Designing a minibinder against a TerB family tellurite resistance protein

The target is a TerB family tellurite resistance protein from a Cytophagales bacterium.

Target sequence: MATTQIRVLIQLAMIDGELAEAEQKALHDIAKRHGLSTADIEEIMAENSAQGPELGDLSDDDKFEYMYSLVQLMKVDGRMKEPEIKFVTSLATRLGYDEAVLFELVTKVHNDTSIEMDREVLKRKVQSYLK

Starting binder sequence: SEEEEEEEEEEEEEFLTWLVLLLIRYLRRRDDDPEIRELVEALRRALEEGDYEAMIEVLRELRRRVGNDHARRFIADALAAAEPLAELERRR

Folding the sequences together gives this model.
Amino acid sequence: MATTQIRVLIQLAMIDGELAEAEQKALHDIAKRHGLSTADIEEIMAENSAQGPELGDLSDDDKFEYMYSLVQLMKVDGRMKEPEIKFVTSLATRLGYDEAVLFELVTKVHNDTSIEMDREVLKRKVQSYLK
Amino acid sequence: SEEEEEEEEEEEEEFLTWLVLLLIRYLRRRDDDPEIRELVEALRRALEEGDYEAMIEVLRELRRRVGNDHARRFIADALAAAEPLAELERRR
């Protein structure tokens, strides 16, 4: 179940204000594929409006955890199409990353079939894409 | 099983689609060279048509022309993903 990653997705989507219609659609399409109803999504959004983090409060390590969760979601979902790829790319850039970070992470995660990923090595690589 | 083979093929096709879309966005934002822009559009058309052999040809030409080491590495990754799919297509 990717519910944890979906909560992270919603958190990131809301970190800098309102979602555009295309972004709302992408979020709902992804979340529904993973078994969340519209009501579930609205509840998580409401919780995040009350208590969500602000961009200025995120450390580099916090940003890495968001990126890791996004890539895990992409892998578990496996069915993201162009509008959803555009959406997750925009979330990475909102965190301050060069958009190339997703290419690196997607390739690394896809090719690691049976081997535990060294989290510290991955973190250093991801953080090198911060501007 | 046949179902497992179809799922693996679909997974690799989606992975390639993600790599190519990410590469297109990367190049469009960084490279104003008209020849590269034309190749990026050809790459998008090959993706839309599912023409893996055309995609490989375009990716090889892009690799020759880009001056950025990151872009060359990304193109190499996309080629590595595309070649098995082109081989499967030829065997059908």

All structures and binding effects described here are predicted by computation, and none has been measured.

What happens when the binder takes three replacements, Leu21 to Trp, Arg73 to Glu and Asp77 to Leu? The original residues touch the target's Glu82, Glu104 and Phe103, respectively. Together the replacements are predicted to destabilize the complex greatly, and no reliable binding pose emerges. Crowding by tryptophan or repulsion between glutamates could be responsible. The starting design remains the parent sequence, the best so far, on which each trial builds.

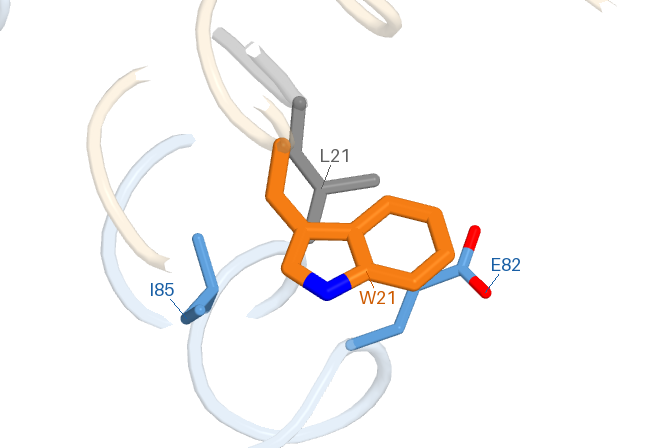
Leu21 to Trp near Glu82 and Ile85, with the old side chain gray, the new one orange and target residues blue. Here and below, any dashes link polar atoms that lie close in one sampled model; the description keeps to bonds found in a majority of the models.

How does Arg30 to His fare, where the binder's arginine forms a salt bridge with target Asp98? The modelled interaction gets weaker. Histidine hydrogen-bonds to target Glu99 instead, probably a poor exchange for a charged pair.

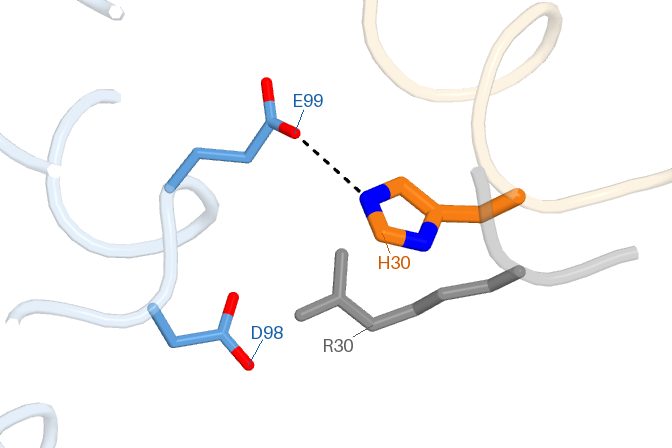
Arg30 to His, with target Asp98 and Glu99.

What about Glu14 to Arg, Leu19 to Met and Arg44 to His together? On the target, the glutamate grazes Gly78, the leucine rests on Phe103 and the arginine pairs with Glu82. Predicted affinity is essentially unchanged. Binder Arg14 hydrogen-bonds to the target's Gly78 backbone and His44 to its Glu82, while Met19 finds no steady partner. Gains and losses may cancel.

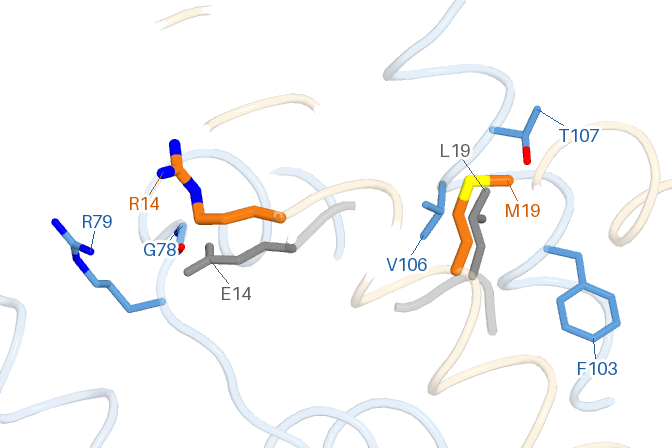
Glu14 to Arg and Leu19 to Met, with target Gly78, Arg79, Phe103, Val106 and Thr107.

What follows from Glu12 to Val, at a binder position that hydrogen-bonds to target His110? The predicted effect is negative. Valine's short hydrocarbon side chain cannot make that bond and has no lasting target contact, which likely explains the loss.

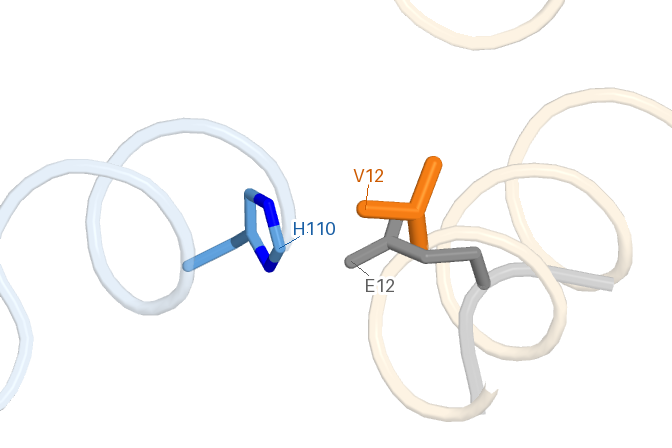
Glu12 to Val, with target His110.

How do Glu11 to Gln, Leu22 to Val and Asp77 to Asn combine? The glutamate brushes target His110, the leucine nestles against target Ile85, Leu102 and Phe103, and the aspartate also meets Phe103. The modelled interface deteriorates sharply, leaving no trustworthy pose. Shortening the leucine in its hydrophobic patch is a plausible cause, though this trial cannot separate the three.

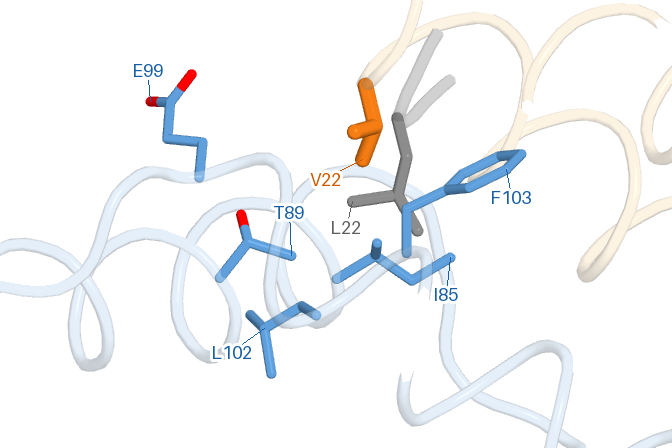
Leu22 to Val, with target Ile85, Thr89, Glu99, Leu102 and Phe103.

What does Arg29 to His do, given the binder arginine's salt bridge to target Glu99? The modelled interaction is about as strong as before. Histidine lies against the same glutamate and hydrogen-bonds to it, apparently an adequate substitute.

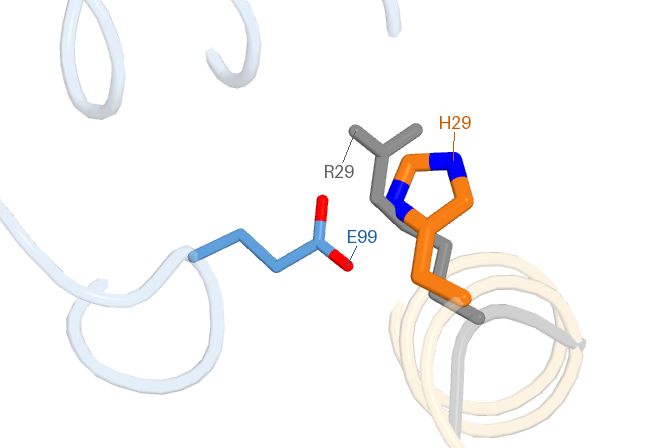
Arg29 to His, with target Glu99.

And Leu21 to Arg, where the binder's leucine leans on target Glu82? Predicted affinity is far lower, and the binder has no dependable pose. Although an acid is nearby, the position seems to need compact hydrophobic packing more than an opposite charge.

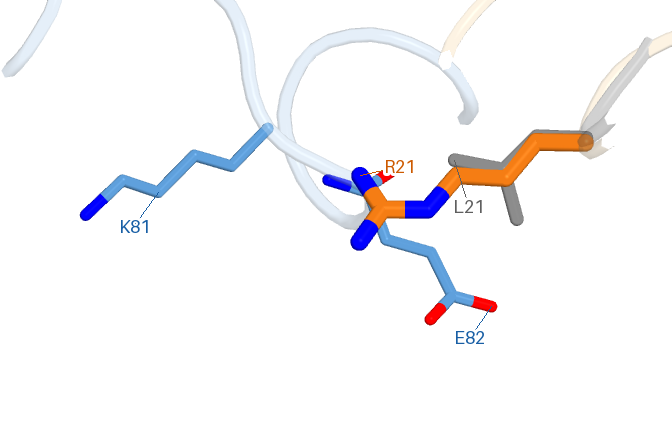
Leu21 to Arg, laid onto the earlier design's pose, with target Lys81 and Glu82.

What comes of Thr17 to Gln, Arg25 to Val and Phe74 to Tyr? The threonine has no steady target contact. The arginine pairs with target Glu99 but presses against the similarly charged Lys86, and the phenylalanine touches target Ala100 and Phe103. This combination is predicted to stabilize the complex greatly, and all three replacements enter the parent sequence.

Binder Val25 sits against the target's Ile85 and Lys86, Gln17 skims its Gly78 and Met80, and Tyr74 keeps the old ring's partners. Binder Ile24 and Arg28 now reach target Glu82, and binder Arg30 pairs with target Glu99. Trading charge repulsion for hydrophobic packing may help, but no single replacement can be credited.

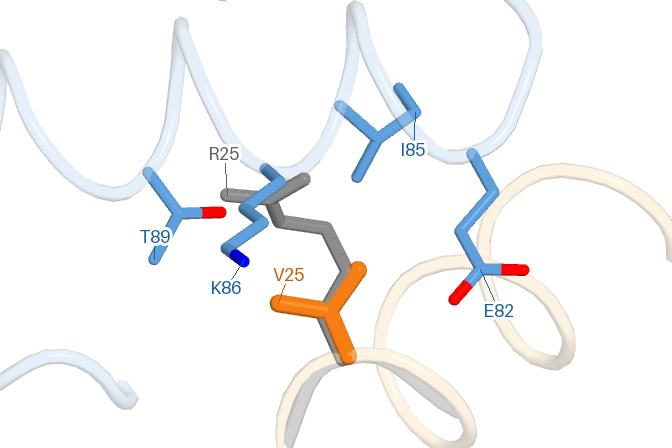
Arg25 to Val, with the old binder laid onto the new pose beside target Glu82, Ile85, Lys86 and Thr89.

How does this new parent sequence respond to Glu14 to Gln, Leu21 to Pro and Leu23 to Phe? Leu21 contacts target Glu82 and Ile85, while Glu14 and Leu23 lightly touch target Lys75 and Phe103, respectively. The modelled interaction gets much weaker. Glutamine hydrogen-bonds to the target's Gly78 backbone, but proline retains only Ile85 and phenylalanine has no steady partner. Proline lacks the backbone hydrogen needed within a helix, so it may distort the binder's first helix.

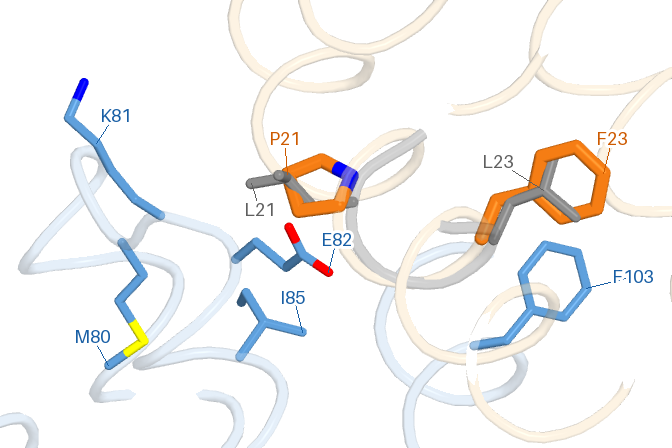
Leu21 to Pro and Leu23 to Phe, with target Met80, Lys81, Glu82, Ile85 and Phe103.

What is the effect of Arg28 to Ala, Arg73 to Gln and Asp77 to Asn? Of these binder residues, only Arg28 now touches the target steadily, through a salt bridge to Glu82. The predicted effect is neutral. None of the new residues holds a contact, but binder Arg44 takes over the salt bridge, perhaps covering the loss.

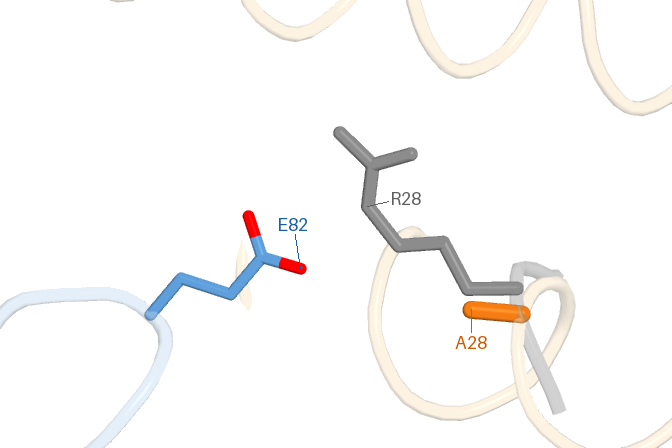
Arg28 to Ala, with target Glu82.

Where does Leu19 to Tyr lead, starting from a binder leucine that rests on target Phe103? Predicted affinity is higher, and the tyrosine joins the parent sequence. It keeps the contact, and binder Tyr26 also settles against Phe103. Aromatic rings probably cover this target side chain more fully.

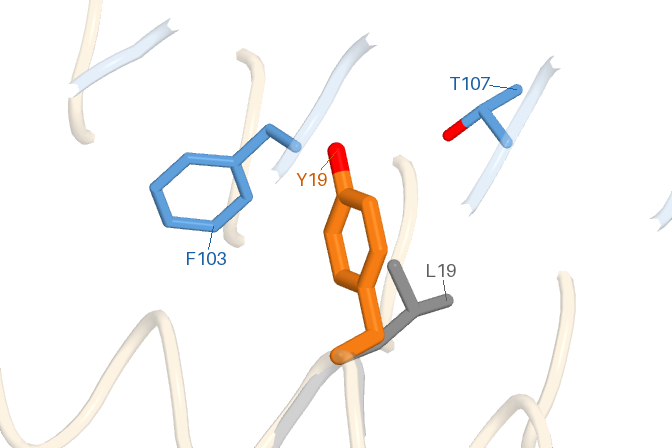
Leu19 to Tyr, with target Phe103 and Thr107.

What about Arg28 to Lys, where the binder's arginine both lies against and pairs with target Glu82? The modelled interface holds steady. Lysine preserves the salt bridge and binder Arg44 adds another, so either positive side chain seems to serve.

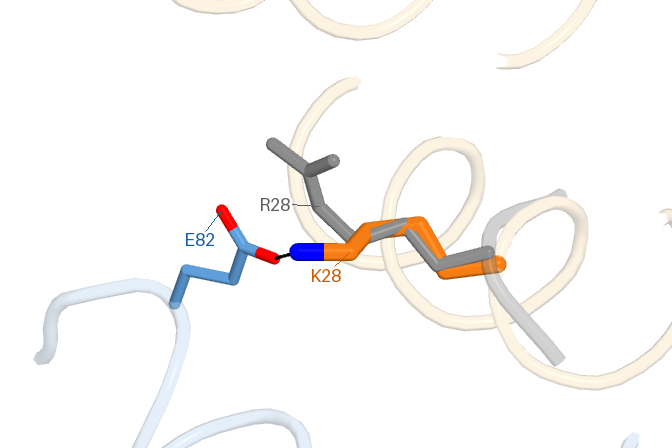
Arg28 to Lys, with target Glu82.

How does Tyr19 to Arg turn out, with the binder's ring currently against target Phe103? The predicted effect is strongly negative. Arginine leaves Phe103 and only grazes target Thr107. Methionine also lost this contact, without an overall penalty in its combination, so placing a charge beside a hydrophobic surface may add to the cost.

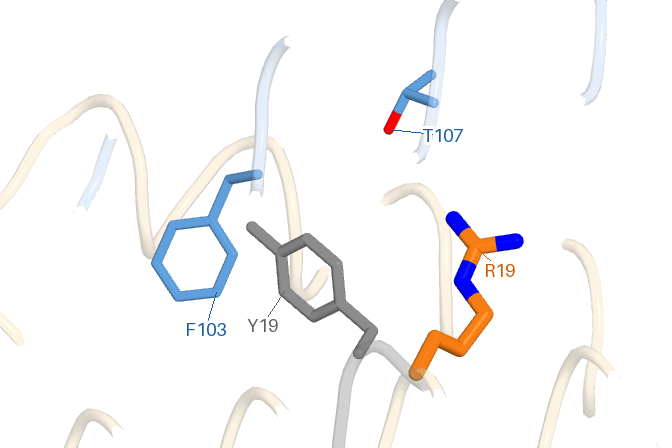
Tyr19 to Arg, with target Phe103 and Thr107.

What happens with Ile24 to Leu, at a binder position touching target Glu82? Predicted affinity stays about the same. Leucine makes the same contact, as might be expected from a side chain of equal size and similar chemistry.

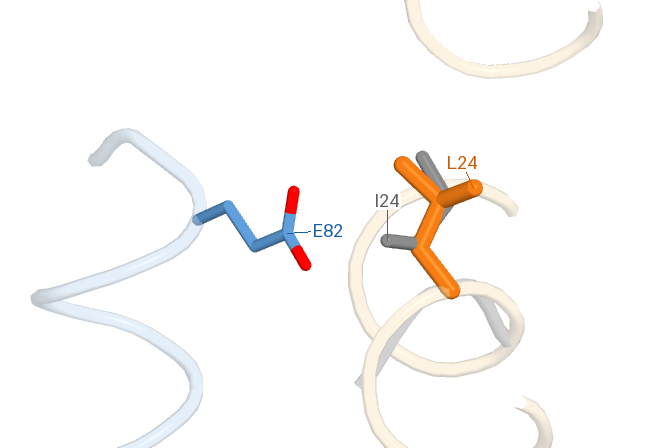
Ile24 to Leu, with target Glu82.

And Leu21 to His, now that the binder's leucine meets target Lys81, Glu82 and Ile85? The replacement is predicted to destabilize the complex. Histidine keeps the first two partners but loses Ile85, suggesting that a flat, polar ring fits this spot less well than leucine.

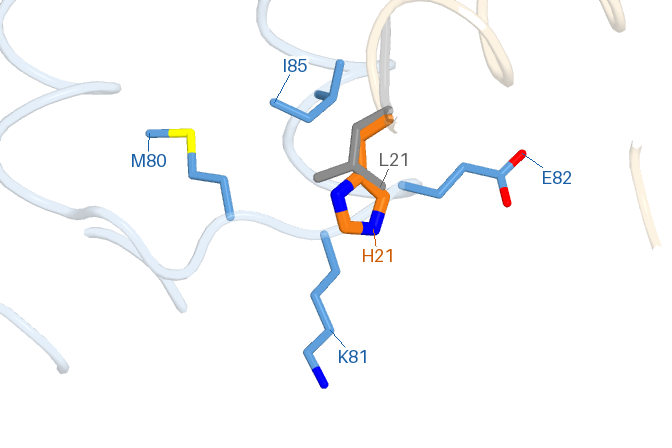
Leu21 to His, with target Met80, Lys81, Glu82 and Ile85.

What results from Trp18 to Thr, where the binder's tryptophan spans target Met74, Lys75 and Val106? The modelled interface improves, and threonine is carried into the parent sequence. It touches only Val106, while binder Glu14 settles onto target Gly78. The contacts alone do not explain the gain, though a smaller residue may let the helix seat more comfortably.

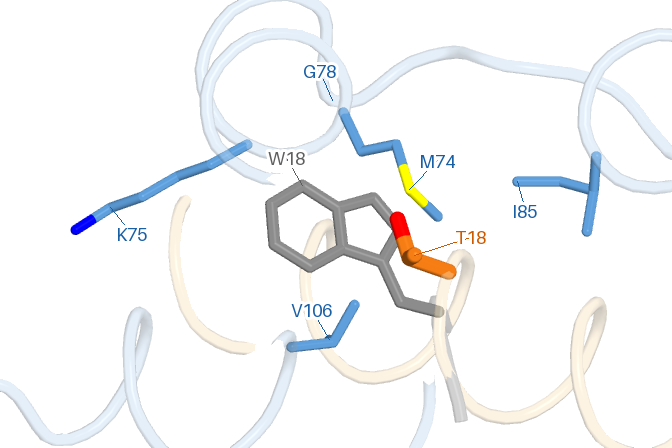
Trp18 to Thr, with target Met74, Lys75, Gly78, Ile85 and Val106.

What do Glu14 to Asp, Thr18 to Phe and Arg29 to Ser do together? The existing residues contact the target's Gly78, Val106 and Glu99, respectively, the last through a salt bridge. Predicted affinity is lower. Phenylalanine reaches target Met74, Lys75 and Gly78, but aspartate loses its contact and serine scarcely reaches Glu99. Binder Gln17 also loses a hydrogen bond to the target's Met80 backbone. Renewed bulk at position 18 could contribute, as could either shortened side chain.

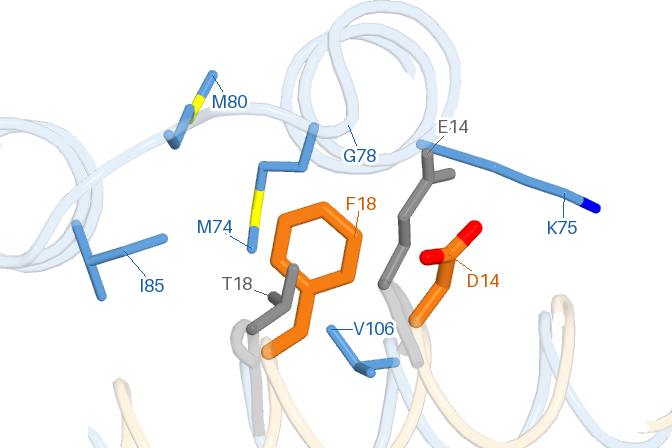
Thr18 to Phe and Glu14 to Asp, with target Met74, Lys75, Gly78, Met80, Ile85 and Val106.

The best design overall carries Thr17 to Gln, Trp18 to Thr, Leu19 to Tyr, Arg25 to Val and Phe74 to Tyr. Its interface is modelled with confidence, and its predicted affinity is far higher than the starting design's.

Final binder sequence: SEEEEEEEEEEEEEFLQTYVLLLIVYLRRRDDDPEIRELVEALRRALEEGDYEAMIEVLRELRRRVGNDHARRYIADALAAAEPLAELERRR

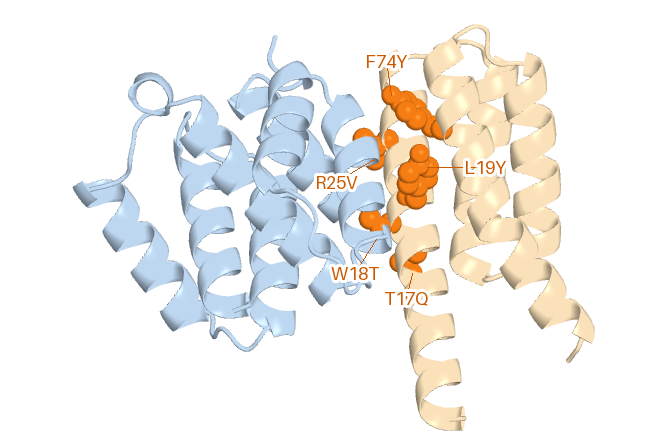
The final complex, with the target pale blue, the binder pale orange and side chains that differ from the start as orange spheres.

What does this target want from a binder? The predictions favor one helix laying hydrophobic side chains across the target's Ile85, Leu102, Phe103 and Val106. On the binder, that means leucines at 21 and 22, tyrosine at 19 and a small residue such as threonine at 18. Binder Phe15, Leu23, Val25, Tyr26 and Tyr74 extend the packing, though their individual contributions are untested.

Around that core, the predictions favor polar partners: binder Glu12 for target His110, and binder Arg30 for the acidic patch at target Asp98 and Glu99. Binder Gln17 bonds to the target's Met80 backbone, while positions 24, 28 and 29 tolerate some variation. The predictions argue against arginine at 19 or 21, histidine at 21 or 30 and valine at 12. Less certainly, they discourage proline in the binding helix, a shorter residue at 22, a bulky ring at 18 and a positive charge facing target Lys86.